# A two-helix minibinder against a fungal NTPase-associated domain

A mostly helical surface that mixes small nonpolar patches with acidic and basic side chains poses a chemical problem: a binder has to cover the greasy parts while accommodating the charges beside them. Here that surface belongs to the NACHT-NTPase and P-loop NTPases N-terminal domain-containing protein from Nectriaceae, and the sequence may represent just one domain of it.

Target: MSVGVGVGDFIKILELVTQARKRFVDAPSQYNGISNDLRNFSNIVQDIDVLLSGCEPGPEQRANLQSIRDDSSSLLSDLLERLDKDREIGVRSTSTTQCVKKAWKRFNWGLDDVQDFRSRISLNLALLNTIEGQLSRY

The starting binder has 67 residues and forms two helices joined by a loop.

Starting design: MKKKLRKVERRIREVLRKAREFRRRQLEDPDEGFDEELRRFIDEIYERLLEKAKKMLKKVQEEEKRQ

All structures and outcomes here are model predictions, with no experimental measurement behind them. Each round alters the best design so far and is compared with it, and a change is carried forward only where stated.

## Charged positions on the helices and loop

Round 1 makes R48Q/K52Q, and the pair is predicted to impair binding severely. In the starting design, binder Arg48 hydrogen-bonds to target Asn43, while binder Lys52 lies against target Val50 and forms a salt bridge with Asp47. The variant cannot be placed reliably on the target. Shorter, neutral glutamines probably lack the reach and charge for this stretch, although the two changes cannot be judged separately.

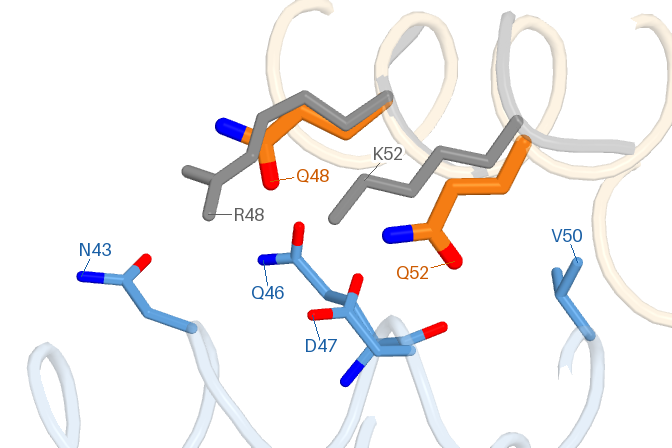
R48Q/K52Q laid onto the earlier pose near target Asn43, Asp47 and Val50, with old side chains gray, new ones orange and target residues blue. Dashes in these pictures mark polar contacts in a single prediction; the description keeps to bonds found in a majority of the models.

In round 2, E14K comes out behind in the prediction. Either side chain rests on target Val7, but the neighboring binder Lys18 loses its hydrogen bond to the Val7 backbone. Farther away, binder Leu38 leaves target Val25 and binder Glu44 pairs with target Arg39. The cost may lie in these indirect shifts.

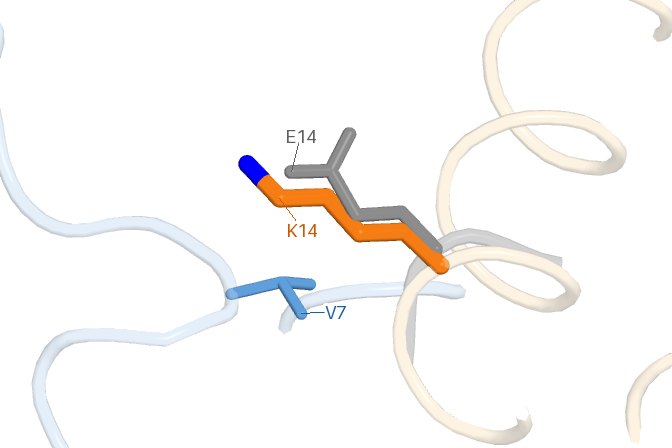
E14K beside target Val7.

Predicted binding is reduced by D31S in round 3. Asp31, in the binder loop, forms a salt bridge with target Arg92, whereas serine finds no stable partner. New contacts elsewhere, including binder Gln26 with target Gln19, apparently do not make up for the missing charge.

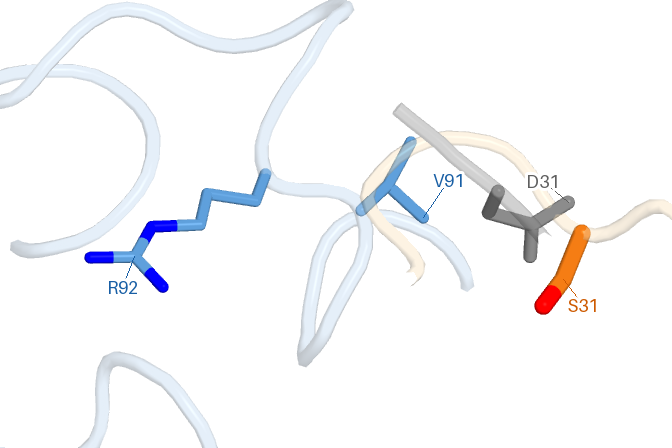
D31S with target Val91 and Arg92.

## The target-facing sides of the helices

Round 4 tries I12S/I45Q, which falls far behind in the prediction. Binder Ile12 only grazes target Ser53, while binder Ile45 sits against Gln46; with both replaced, no dependable binding arrangement emerges. Polar side chains here could weaken the interface or the packing between the binder's own helices.

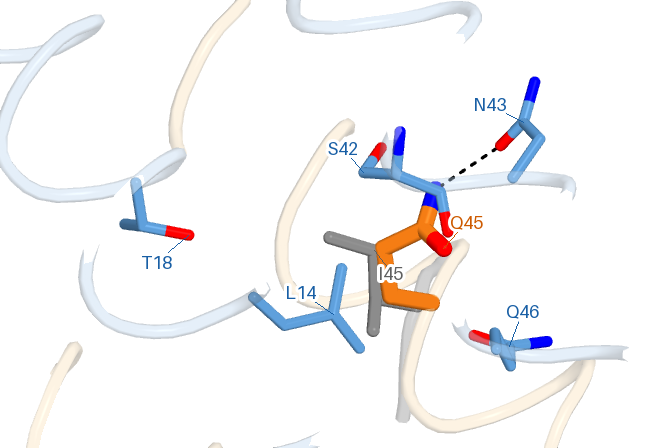
I45Q among target Leu14, Thr18, Ser42, Asn43 and Gln46.

V8D, in round 5, is predicted to diminish binding sharply. Binder Val8 only skims target Ser53 and Gly54. Aspartate settles against Gly54 and binder Lys7 gains a salt bridge with target Glu56, but binder Val15 loses target Asp49. A negative charge near the acidic Glu56 may be unwelcome, and aspartate is also a poor helix former.

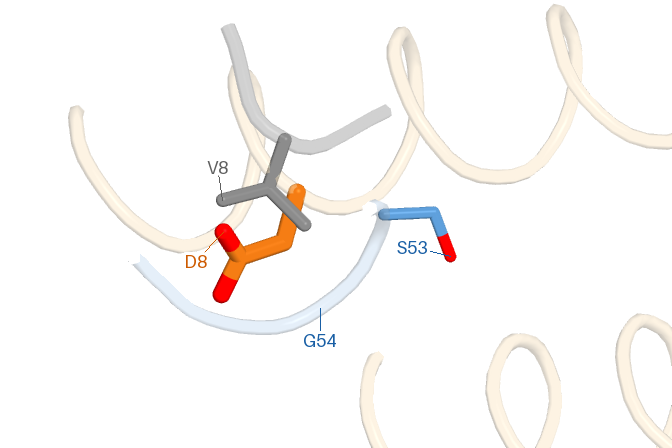
V8D next to target Ser53 and Gly54.

With F22Q/Q26K in round 6, predicted binding is greatly reduced. Binder Phe22 originally covers target Leu14 and Glu15, and binder Gln26 rests on Thr18 while its backbone hydrogen-bonds to Lys22. The variant's position on the target is uncertain. Losing the ring and adding a positive charge near target Lys22 are both plausible causes.

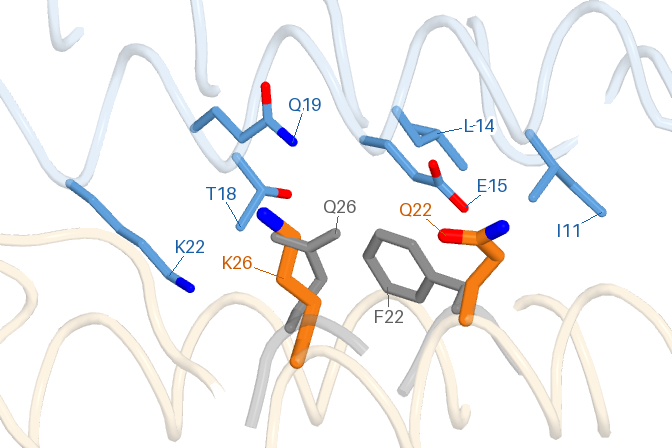
F22Q/Q26K laid onto the earlier pose near target Leu14, Glu15, Thr18 and Lys22.

## The loop and its flanking helices

Round 7 introduces D29L, which is predicted to impair binding. Binder Asp29 pairs with target Arg92, while leucine merely brushes Lys22. Binder Asp35 picks up a salt bridge with Arg92, yet this is apparently no full substitute. Together with round 3, the result suggests that acidic loop residues suit this basic part of the target.

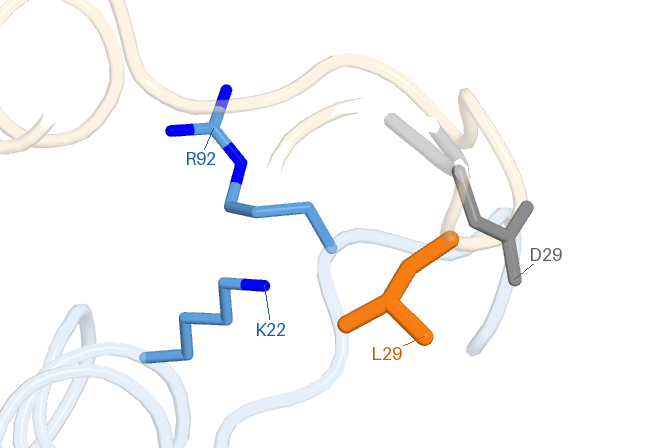
D29L with target Lys22 and Arg92.

In round 8, I42Q alone comes out well behind in the prediction. Binder Ile42 packs against target Thr18, and the glutamine variant yields no trustworthy docked structure. A sheltered, nonpolar setting would explain this, since an amide is costly to bury without hydrogen-bond partners.

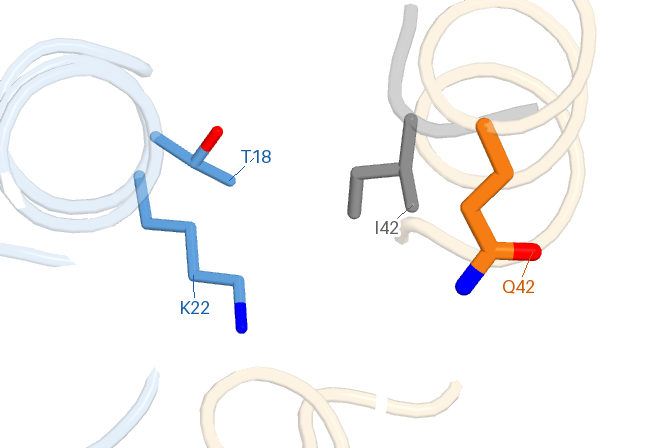
I42Q laid onto the earlier pose beside target Thr18 and Lys22.

E14D/K18E, in round 9, is predicted to diminish binding greatly. Binder Glu14 and Lys18 lie on the target's Val7–Gly8 loop, where Lys18 donates a hydrogen bond to the backbone. The variant has no well-defined placement. Glutamate cannot act as that donor and aspartate offers less carbon for packing, so either change could contribute.

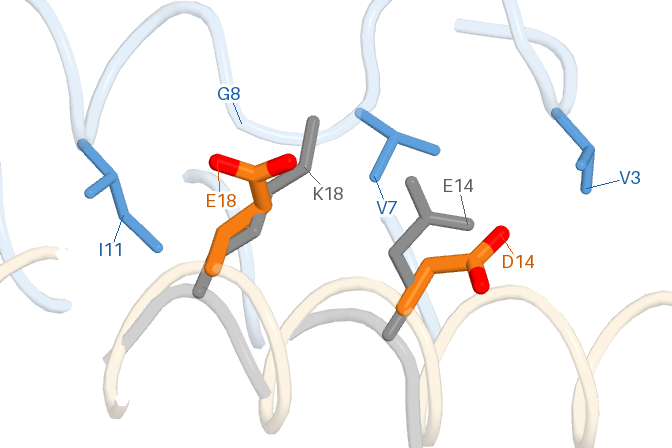
E14D/K18E near target Val3, Val7, Gly8 and Ile11.

## Helix 2 around target Arg21

Round 10 makes L38M, and predicted binding is improved. Binder Leu38 lies against target Arg21, Lys22 and Val25. Methionine keeps Arg21 and Lys22, and binder Gln26 gains a further hydrogen bond to Lys22. The flexible, unbranched side chain may fit better along the carbon stems of these basic residues. L38M is carried forward.

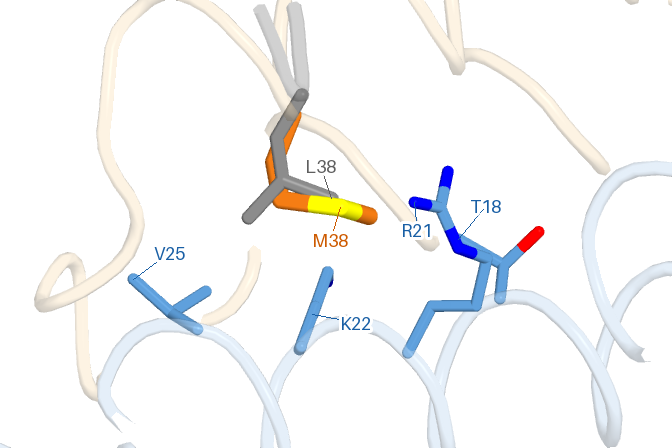
L38M among target Thr18, Arg21, Lys22 and Val25.

Q26N/F41L comes out far behind in the prediction in round 11. Binder Phe41 spans target Thr18, Arg21, Arg39 and Ser42, but leucine reaches only Arg21. At binder position 26, the shorter asparagine gives up Thr18 and Lys22 for a hydrogen bond to Glu15. Both changes shrink side chains in the middle of the interface, and their shares of the loss are unclear.

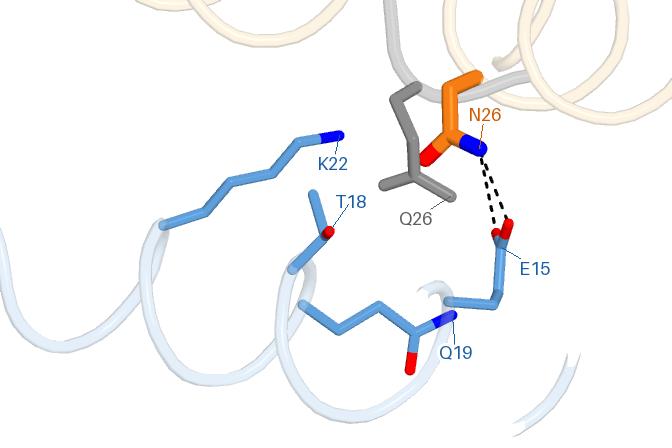
Q26N with target Glu15, Thr18, Gln19 and Lys22.

Round 12 tests F41M by itself, and it is predicted to impair binding. Like leucine, methionine retains only target Arg21. As in round 11, binder Ile45 gains target Leu14, while binder Glu37, Met38 and Ile42 lose target Arg39, Arg21 and Thr18, respectively. The broad ring seems to hold its neighbors in place in a way that neither aliphatic replacement can.

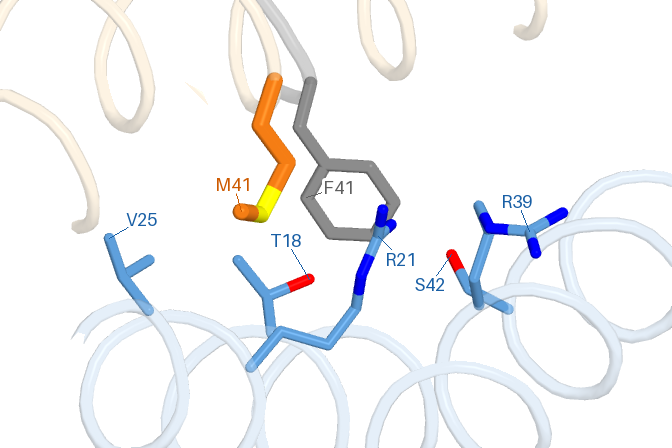
F41M among target Thr18, Arg21, Val25, Arg39 and Ser42.

## The ends and middle of helix 1, and neighboring helix 2

In round 13, V8K/L49I is predicted to boost binding. Where valine made only glancing contact, binder Lys8 hydrogen-bonds to the backbone of target Gly54. Binder Ile49 stays on target Gln46, as leucine did, while binder Ile45 moves from Gln46 to Leu14 and binder Asp31 pairs with target Arg23. A positive charge at position 8 would fit the poor showing of aspartate there, but neither change is isolated. Both join L38M in the best design so far.

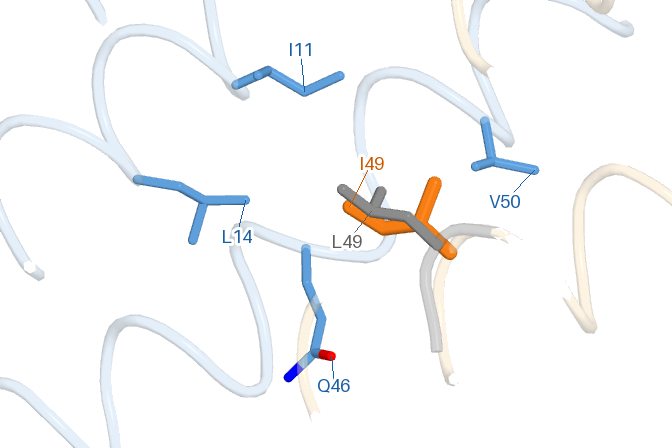
L49I near target Ile11, Leu14, Gln46 and Val50.

Predicted binding is essentially unchanged by Q26M in round 14. Methionine keeps target Thr18 and the backbone hydrogen bond to Lys22, and it also lies along Glu15 and Gln19. That extra packing may offset the loss of glutamine's other hydrogen bond to Lys22 and of the salt bridge from binder Asp31 to target Arg23.

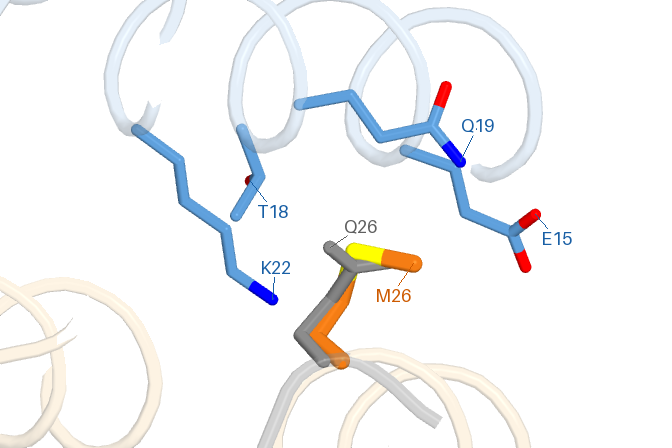
Q26M with target Glu15, Thr18, Gln19 and Lys22.

Round 15 combines E14K/Q26M, which comes out about level in the prediction. Binder Met26 repeats its contacts from round 14, and binder Lys14 rests on target Val7 as glutamate does. Binder Lys18 shifts from target Val7 to Ile11 and binder Val15 gains Val50, while the loop loses its salt bridges to target Lys22 and Arg23. Gains and losses appear to cancel.

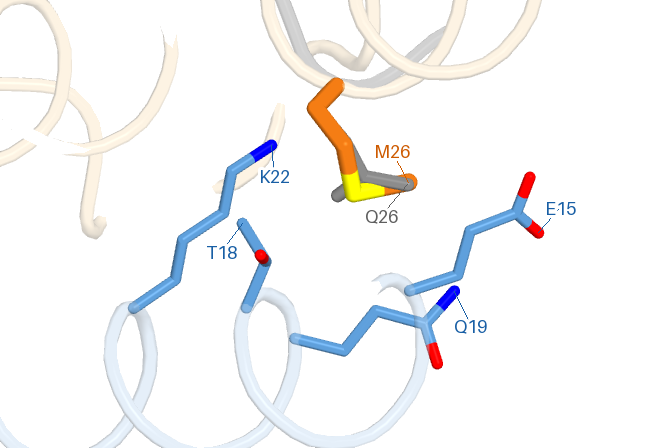
Q26M, from the paired variant, beside target Glu15, Thr18, Gln19 and Lys22.

E14K alone, in round 16, leaves predicted binding much the same. The contact with target Val7 persists, and binder Lys18 again moves to Ile11. The same change cost something in round 2, so its effect seems to depend on the surrounding design. One possible reason is that Lys18 no longer has a hydrogen bond to Val7 to lose.

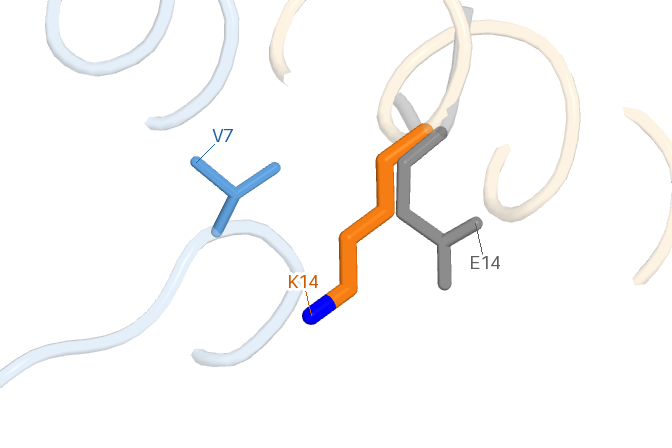
E14K against target Val7.

## The helix faces from target Glu56 to Glu15

Round 17 makes R11T/I42M, and predicted binding is strongly reduced. Binder Arg11 lies on target Ser53 and forms a salt bridge with Glu56, while binder Ile42 sits on Thr18. The variant cannot be positioned with any certainty. Threonine cannot replace that salt bridge, and methionine may fit position 42 poorly, but the pairing leaves the cause open.

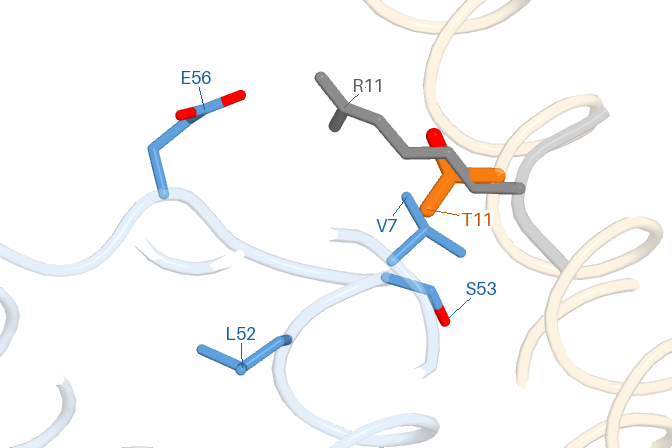
R11T near target Val7, Leu52, Ser53 and Glu56.

F22Y, in round 18, is predicted to impair binding heavily. Binder Phe22 covers target Ile11, Leu14 and Glu15; tyrosine keeps Ile11 and Glu15 but trades Leu14 for Lys12. Binder Gln26 forms new hydrogen bonds to target Glu15 and Thr18, yet binder Phe41 loses Thr18 and binder Glu37 loses Arg39. The added hydroxyl probably pushes the ring off its nonpolar seat and disturbs the adjoining helix.

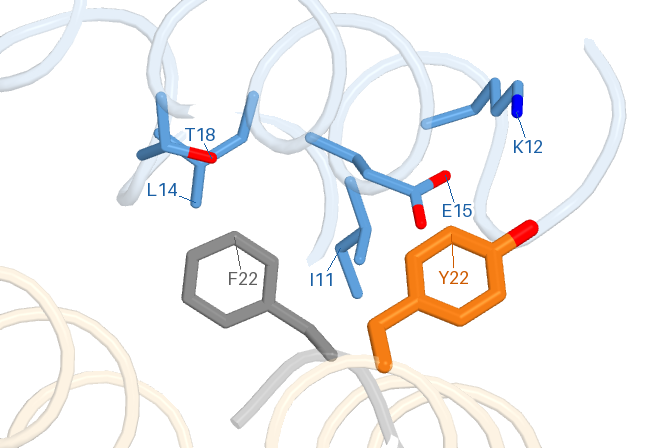
F22Y among target Ile11, Lys12, Leu14, Glu15 and Thr18.

In round 19, Q26R comes out behind in the prediction. Arginine forms a salt bridge with target Glu15 and touches Gln19, but it abandons Thr18 and Lys22, and binder Asp31 loses target Arg23. Since methionine keeps Thr18 and Lys22 and is tolerated, staying on those residues seems to matter more than gaining a charge pair.

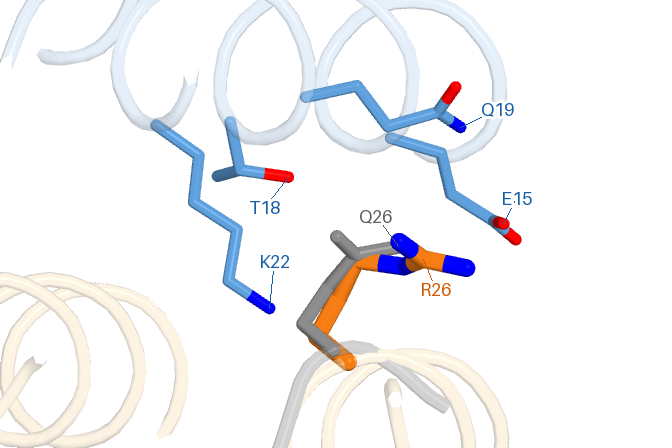
Q26R with target Glu15, Thr18, Gln19 and Lys22.

## The whole interface

The best design overall carries V8K/L38M/L49I. It comes out far ahead of the starting design in the prediction, and its interface is modelled with confidence.

Final design: MKKKLRKKERRIREVLRKAREFRRRQLEDPDEGFDEEMRRFIDEIYERILEKAKKMLKKVQEEEKRQ

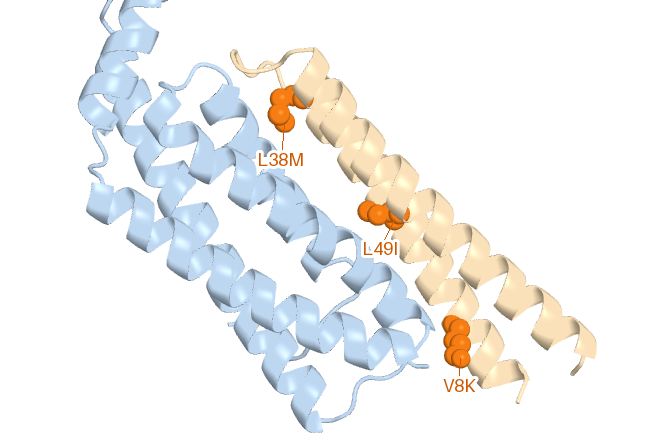
The final complex, with the target pale blue, the binder pale orange and the side chains that differ from the start as orange spheres.

The predictions favor a nonpolar center on the binder: phenylalanine at 22 over target Ile11 and Leu14, phenylalanine at 41 between Thr18, Arg21, Arg39 and Ser42, isoleucine at 42 on Thr18, and methionine at 38 along Arg21 and Lys22. Binder position 26 does best with a long, neutral side chain, glutamine or methionine, that stays on target Thr18 and Lys22.

Around that center, they favor acidic loop residues at binder positions 29 and 31 facing the target's basic side chains. With evidence only from paired changes, they also support keeping binder Lys8 by target Gly54, Arg11 by Glu56, Lys18 on the Val7 loop, Arg48 and Lys52 by Gln46 and Asp47, and isoleucine at 45 and 49. Position 14 accepts either charge in the later design.

The predictions disfavor aspartate at binder position 8, a hydroxyl on the ring at 22, arginine at 26, an aliphatic replacement at 41, glutamine at 42, and removal of either acidic charge at 29 or 31.